# Side-chain swaps in a minibinder against CheD

A tryptophan on a β-strand of the target offers a broad, flat ring for a binder to lean on. The target is the probable chemoreceptor glutamine deamidase CheD from Chitinimonas, and the binder is a 72-residue miniprotein. Every structure and outcome here is computed, and none is measured.

Target sequence: MSFQIDIFLQPGEVYFGDRDTRIRTLLGSCIAITWWHPQRQIGAMCHYLLPQRPHGHPRGDGPLDGRYAEEAFQLTMRYIQAAGTLPADYQVKMFGGGQMLIAEGGKLPAVGERNIEFGKHWLAQHGFRLSREHLAGHGHRHIVFDVATGDVWVRFRPQQDELPPLPKS

Starting binder: MKLDYDFDDPEANEFLLKAPELEFATPAYNGRVYLNGDTATIRVEILGPPDPELTLSLEEIKKHPDFQPIKN

Here is the predicted structure of the unmutated complex.
């Protein structure tokens, strides 16, 4: 009997696994990116919330924080380098960036769109080719990345127009 | 109620609190962010047991009518 590794990736985490690994997460306006090496059957997933740290709060000498795309990508690059592989070796997919909330009479900040735009720009600048995507829309996603095959299974749940009631305390 | 992944950085939290609803999941609960005018309120909704679909095996997912594969 072979053992399977099943990772539920929380916001800000980056996980790098092999063919015995499945990595799953839940996405609203956040983004997950999958990197898959077809020949070695290794790969990573990140789950970021915002493109970059706020301007007034630099990281300095602190640890990388995968809640920010720029830093999640640096963490991922460390795994790619440690595996002895190159950016061009990976098939890259991108998921998330949905919008859950519609405010009456006004526009809300497009966090999902900003996350998508930043992620695509960064990938292109660093030699990654985005091959597939499931992005944007009004709703959320549950995704499962099978590192053995590179496939990502996606369930998209459209959101209703009204906010849910506030929970009782 | 606290979120396991929010929002220790005040400036990042302020930005996220002004954004569309964010979803996250842990084995114990789900969380959402609600906007209320210029002020965001973070609420953790315990919607009952964890969503059973979060624990489906890969084989069950492949047979599930609502999951689609994104292949190369």
């Amino acid at each position: 009997m072979s053992f399977q590794i099943d990772i539920f990736l929380q916001p800000g985490e980056v996980y790098f696994g092999d063919r015995d690994t499945r990595i799953r997460t839940l996405l609203g306006s956040c983004i997950a990116i999958t990197w898959w090496h077809p020949q070695r059957q290794i790969g990573a997933m990140c789950h970021y919330l915002l493109p970059q740290r706020p301007h007034g709060h630099p990281r300095g000498d602190g640890p990388l924080d995968g809640r920010y795309a720029e830093e999640a990508f640096q963490l991922t690059m460390r795994y790619i380098q440690a595996a002895g592989t190159l950016p061009a070796d990976y098939q890259v997919k991108m998921f998330g960036g949905g919008q859950m909330l519609i405010a009456e009479g006004g526009k809300l900040p497009a966090v999902g769109e900003r996350n998508i735009e930043f992620g695509k720009h960064w990938l292109a600048q660093h030699g990654f080719r985005l091959s597939r995507e499931h992005l944007a829309g009004h709703g959320h996603r549950h995704i499962v990345f099978d590192v053995a095959t590179g496939d990502v299974w996606v369930r998209f749940r459209p959101q209703q127009d009204e906010l849910p009631p506030l929970p009782k305390s | 109620m606290k979120l396991d992944y929010d929002f220790d950085d005040p400036e990042a939290n302020e930005f996220l609190l002004k954004a569309p609803e964010l979803e996250f999941a842990t084995p114990a609960y789900n969380g959402r962010v609600y906007l209320n005018g210029d002020t965001a309120t973070i609420r953790v909704e315990i919607l009952g047991p964890p969503d059973p679909e979060l624990t489906l095996s890969l084989e069950e997912i492949k047979k599930h009518p609502d999951f689609q594969p994104i292949k190369n």

The tryptophan is target W153, and binder residues I61, K62, F67 and P69 gather around it. The binder's third strand pairs with the neighbouring target backbone at V152 and V154.

## Trial 1: D9→N

Binder loop residue D9 only grazes target H57. Predicted binding with D9→N roughly holds, and the starting design stays. The pose shifts and the asparagine just brushes target L50, suggesting that the charge contributes little.

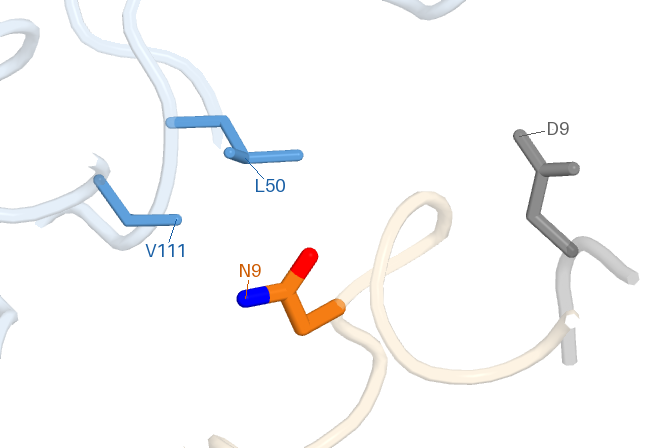
D9→N near target L50 and V111, with the old side chain gray, the new one orange and target residues blue. In every panel, a dashed line is a polar contact in that particular model; the text follows the consensus of the predictions, so the two can differ.

## Trial 2: F15→M and P69→Y

F15, in the binder's first helix, has no lasting target contact, while P69 rests on target W153. The variant is predicted to bind less strongly than the best design so far and is dropped. No reliable pose emerges. Tyrosine may fit poorly against the tryptophan, but either swap could be responsible.

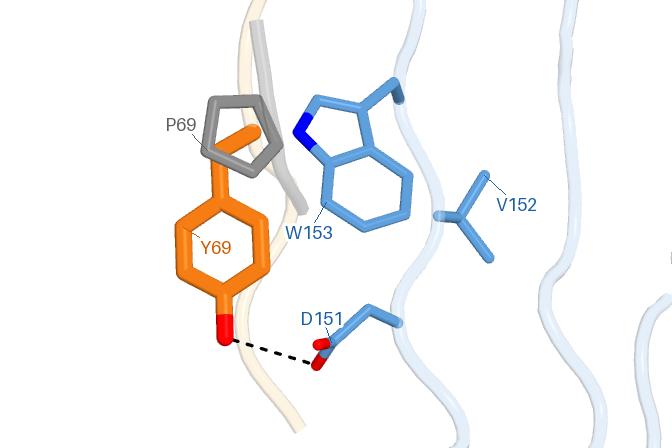
P69→Y beside target D151, V152 and W153.

## Trial 3: E45→R

E45, on the binder's second strand, does not engage the target. Set against the best design so far, the variant is about equal in computed binding and is not kept. The pose shifts, but arginine finds no partner either, which probably explains why charge reversal is tolerated.

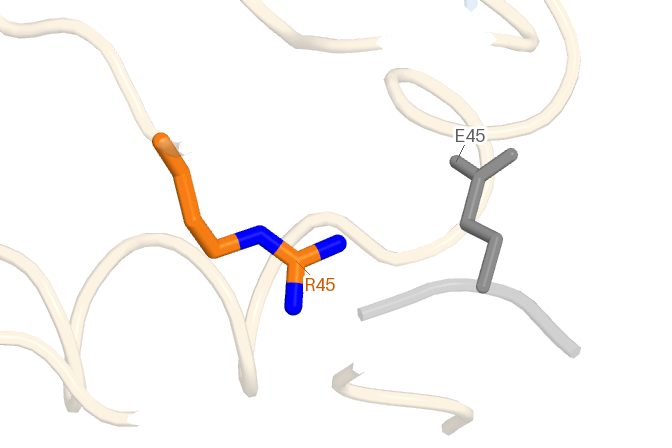
E45→R, with no target residue near enough to draw.

## Trial 4: F7→I

Binder loop residue F7 has no stable target contact in this pose. In predicted binding, F7→I is neither a gain nor a loss, so phenylalanine stays. The pose shifts and isoleucine also goes unpartnered, so side-chain shape seems unimportant here in this design.

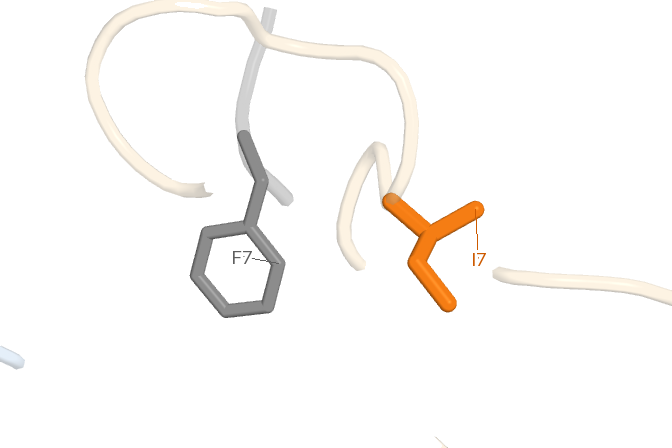
F7→I, with no target residue within drawing distance.

## Trial 5: H64→W

H64, in the loop after the binder's second helix, makes no consistent target contact. Given H64→W, the binder is expected to bind far worse, and the swap is discarded. The variant cannot be placed with confidence. Contacts do not explain this, though the larger ring might distort the loop.

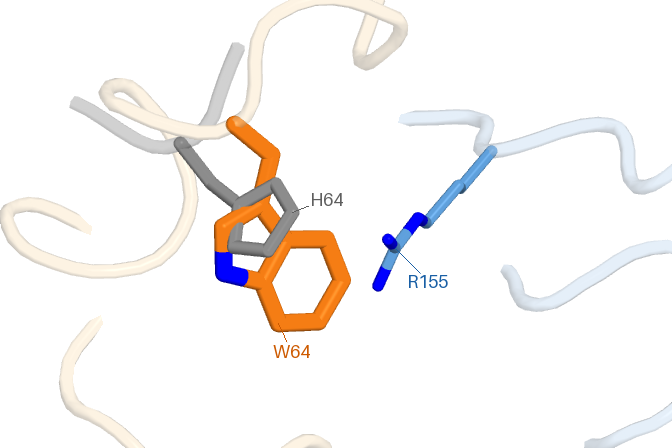
H64→W near target R155.

## Trial 6: E23→H and D66→W

E23, in the binder's first helix, skims target M100, H140 and Q159, while loop residue D66 forms a salt bridge with target R155. Modelled binding with the pair worsens sharply, and neither is kept. The pose is uncertain. Removing two acids may be costly at an arginine-rich site, but their effects cannot be separated.

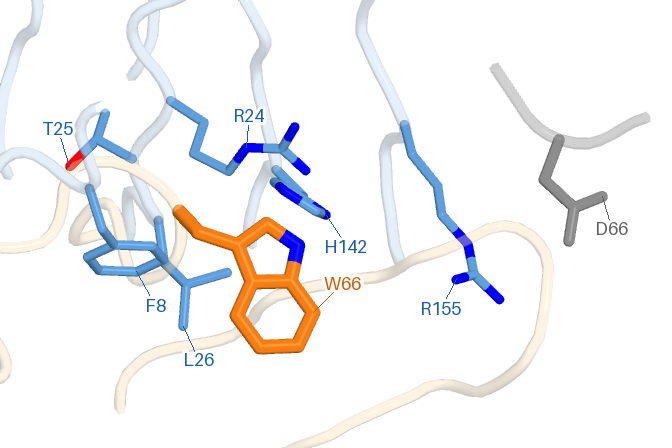
D66→W with target F8, R24, T25, L26, H142 and R155.

## Trial 7: F67→Y

Binder loop residue F67 lies against target H142, W153, V154 and R155. The variant is predicted to bind more strongly than the best design so far, and F67→Y is carried forward.

Tyrosine preserves that packing and adds a hydrogen bond to target H142. The likely benefit is a hydroxyl that finds a partner while the ring keeps its seat. The pose also shifts, moving binder D66's salt bridge from target R155 to R157.

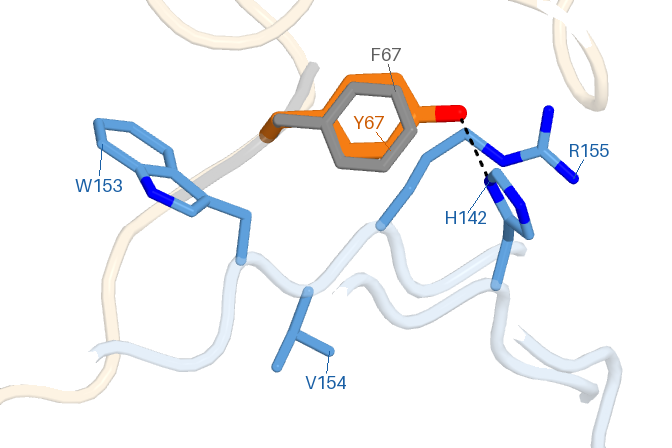
F67→Y among target H142, W153, V154 and R155.

## Trial 8: F24→Q and L54→K

F24, in the binder's first helix, touches target P11 and L26. Binder loop residue L54 meets target L26 and H142, and its backbone hydrogen-bonds to target R24. Compared with the best design so far, the variant has inferior computed binding and is set aside.

Glutamine holds no steady contact, while lysine lies against target F8 and L26 without the backbone bond. Both swaps bring polar groups to a greasy patch, and either could explain the loss.

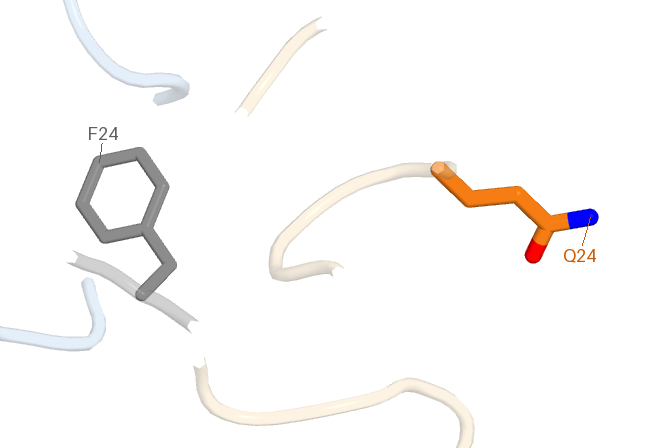
F24→Q, with no target residue close enough to show.

## Trial 9: Q68→K

Q68, on the binder's third strand, pairs backbone to backbone with target V154. In predicted binding, Q68→K is a large step backward, so glutamine stays. No dependable pose results. Lysine could make the same backbone bond, so that contact offers no explanation; repulsion from the target's arginines is one possibility.

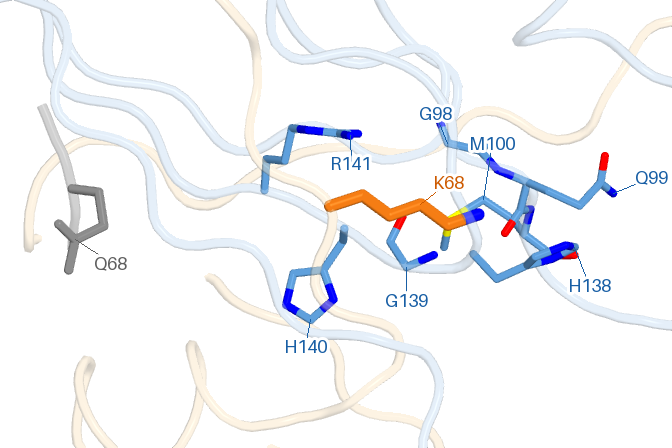
Q68→K with target G98, Q99, M100 and H138 through R141.

## Trial 10: Y5→F and P27→L

Binder loop residue Y5 rests on target P109, while P27, in the first helix, has no settled partner. With both swaps, the binder is expected to bind far better, and both join Y67 in the best design so far.

In a shifted pose, phenylalanine touches target K107 as well as P109, and leucine nestles against target L26, L27 and H140. Binder N13 gains hydrogen bonds to target Y68 and the backbone of Q52. Leucine plausibly fills a hydrophobic patch and suits a helix better than proline, but this trial cannot divide the credit.

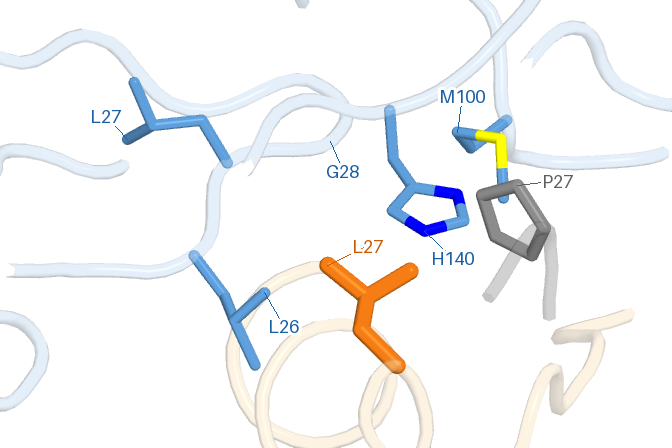
P27→L beside target L26, L27, G28, M100 and H140.

## Trial 11: L54→A

Binder L54 still contacts target L26 and H142. Predicted binding with L54→A worsens, and leucine is retained. Alanine keeps the backbone bond to target R24 but loses both packing contacts, implying that leucine's nonpolar bulk matters in itself.

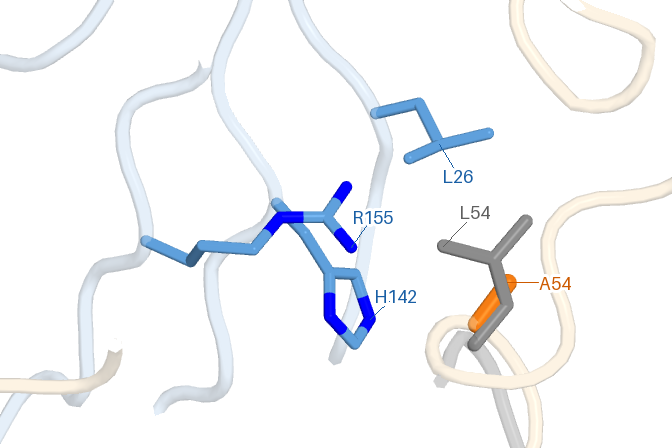
L54→A near target L26, H142 and R155.

## Trial 12: V33→M and D66→Y

V33, on the binder's first strand, touches target L101 and pairs with the backbone of I102. Binder D66 forms a salt bridge with target R157. The variant is modelled to bind less strongly than the best design so far and is dropped.

Methionine contacts target I102 and pairs with A103, one residue along. Tyrosine leans on target R155, and the salt bridge is gone. Either the altered strand pairing or the lost charge may be responsible.

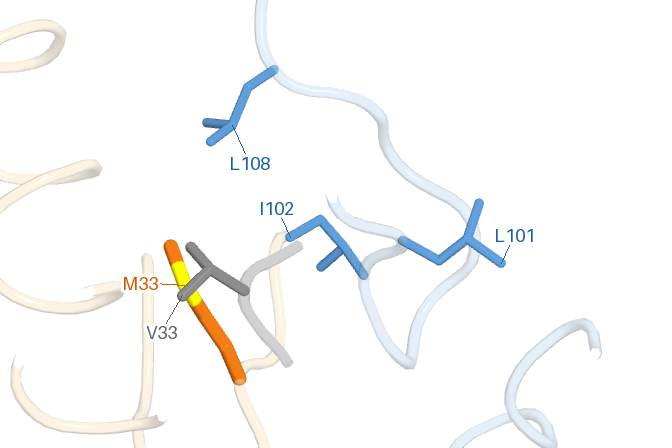
V33→M beside target L101, I102 and L108.

## Trial 13: F7→E and L35→Y

Binder F7 now sits against target L50, V111 and R114. L35, on the binder's first strand, touches target L101 and P109. Set against the best design so far, the variant has inferior predicted binding, and neither swap is kept.

Tyrosine retains leucine's contacts and adds target L108, whereas glutamate leaves phenylalanine's site for target H55. That casts suspicion on F7→E without isolating it.

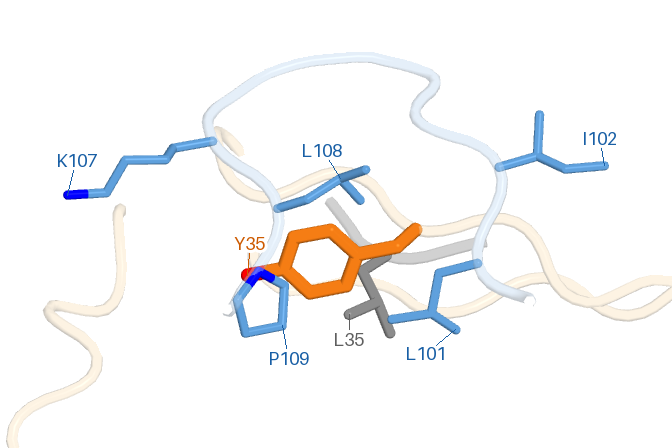
L35→Y among target L101, I102, K107, L108 and P109.

## Trial 14: F7→D

Here binder F7, lying against target L50, V111 and R114, changes alone. In computed binding, F7→D is a step backward, and phenylalanine stays.

Aspartate turns to target H55 and hydrogen-bonds to the backbone of G56, apparently too little to repay the lost hydrophobic packing. The earlier tolerance of isoleucine fits this reading: it is nonpolar, and position 7 was then unengaged.

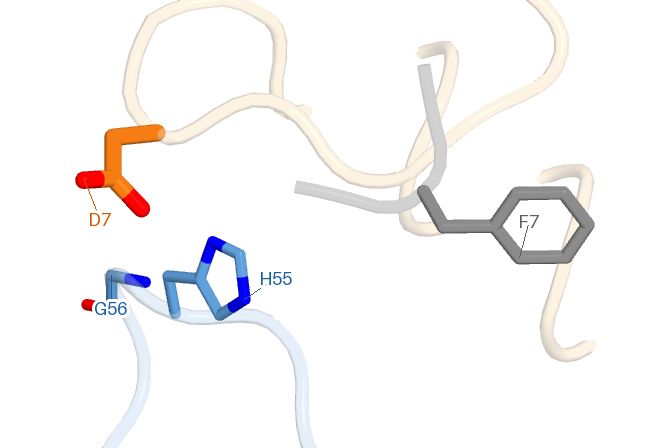
F7→D near target H55 and G56.

## Trial 15: L27→V

Binder L27 contacts target L26, L27 and H140. Given L27→V, the binder is expected to bind worse, so leucine remains. Valine still meets target L26 and H140 but misses target L27. Its shorter reach is the likely cause, and β-branching may also suit the helix less well.

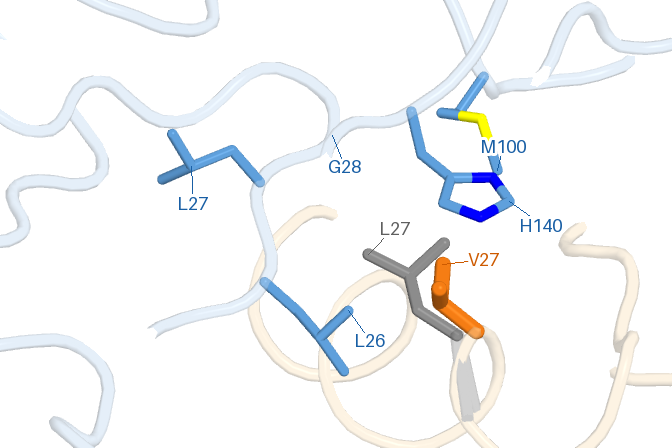
Binder L27→V beside target L26, L27, G28, M100 and H140.

## The design with Y5→F, P27→L and F67→Y

The best design overall comes from trial 10. It has a confidently modelled interface and is predicted to bind far better than the start.

Final binder: MKLDFDFDDPEANEFLLKAPELEFATLAYNGRVYLNGDTATIRVEILGPPDPELTLSLEEIKKHPDYQPIKN

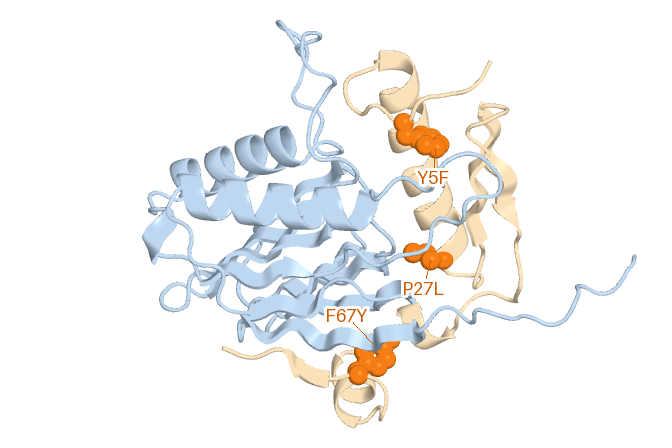
The whole final complex, with the target pale blue, the binder pale orange and the changed side chains as orange spheres.

## What CheD wants from a binder

The predictions favor substantial nonpolar side chains around target L26: leucines at binder positions 27 and 54, and probably phenylalanine at 24. They also favor phenylalanine at 7 once it reaches target L50 and V111. Binder F5 covers target P109, although its separate contribution is untested.

Beside target W153, the predictions prefer tyrosine at binder position 67, where it both packs and hydrogen-bonds to target H142. They support preserving the binder's strand pairing at V33, L35, Q68 and I70. An acid at binder position 66, facing target R157, also looks useful, though that evidence comes only from paired swaps.

The changes to avoid, on these predictions, are shortening the two leucines, putting charge into the hydrophobic patches, and introducing tryptophan at binder position 64 or lysine at 68.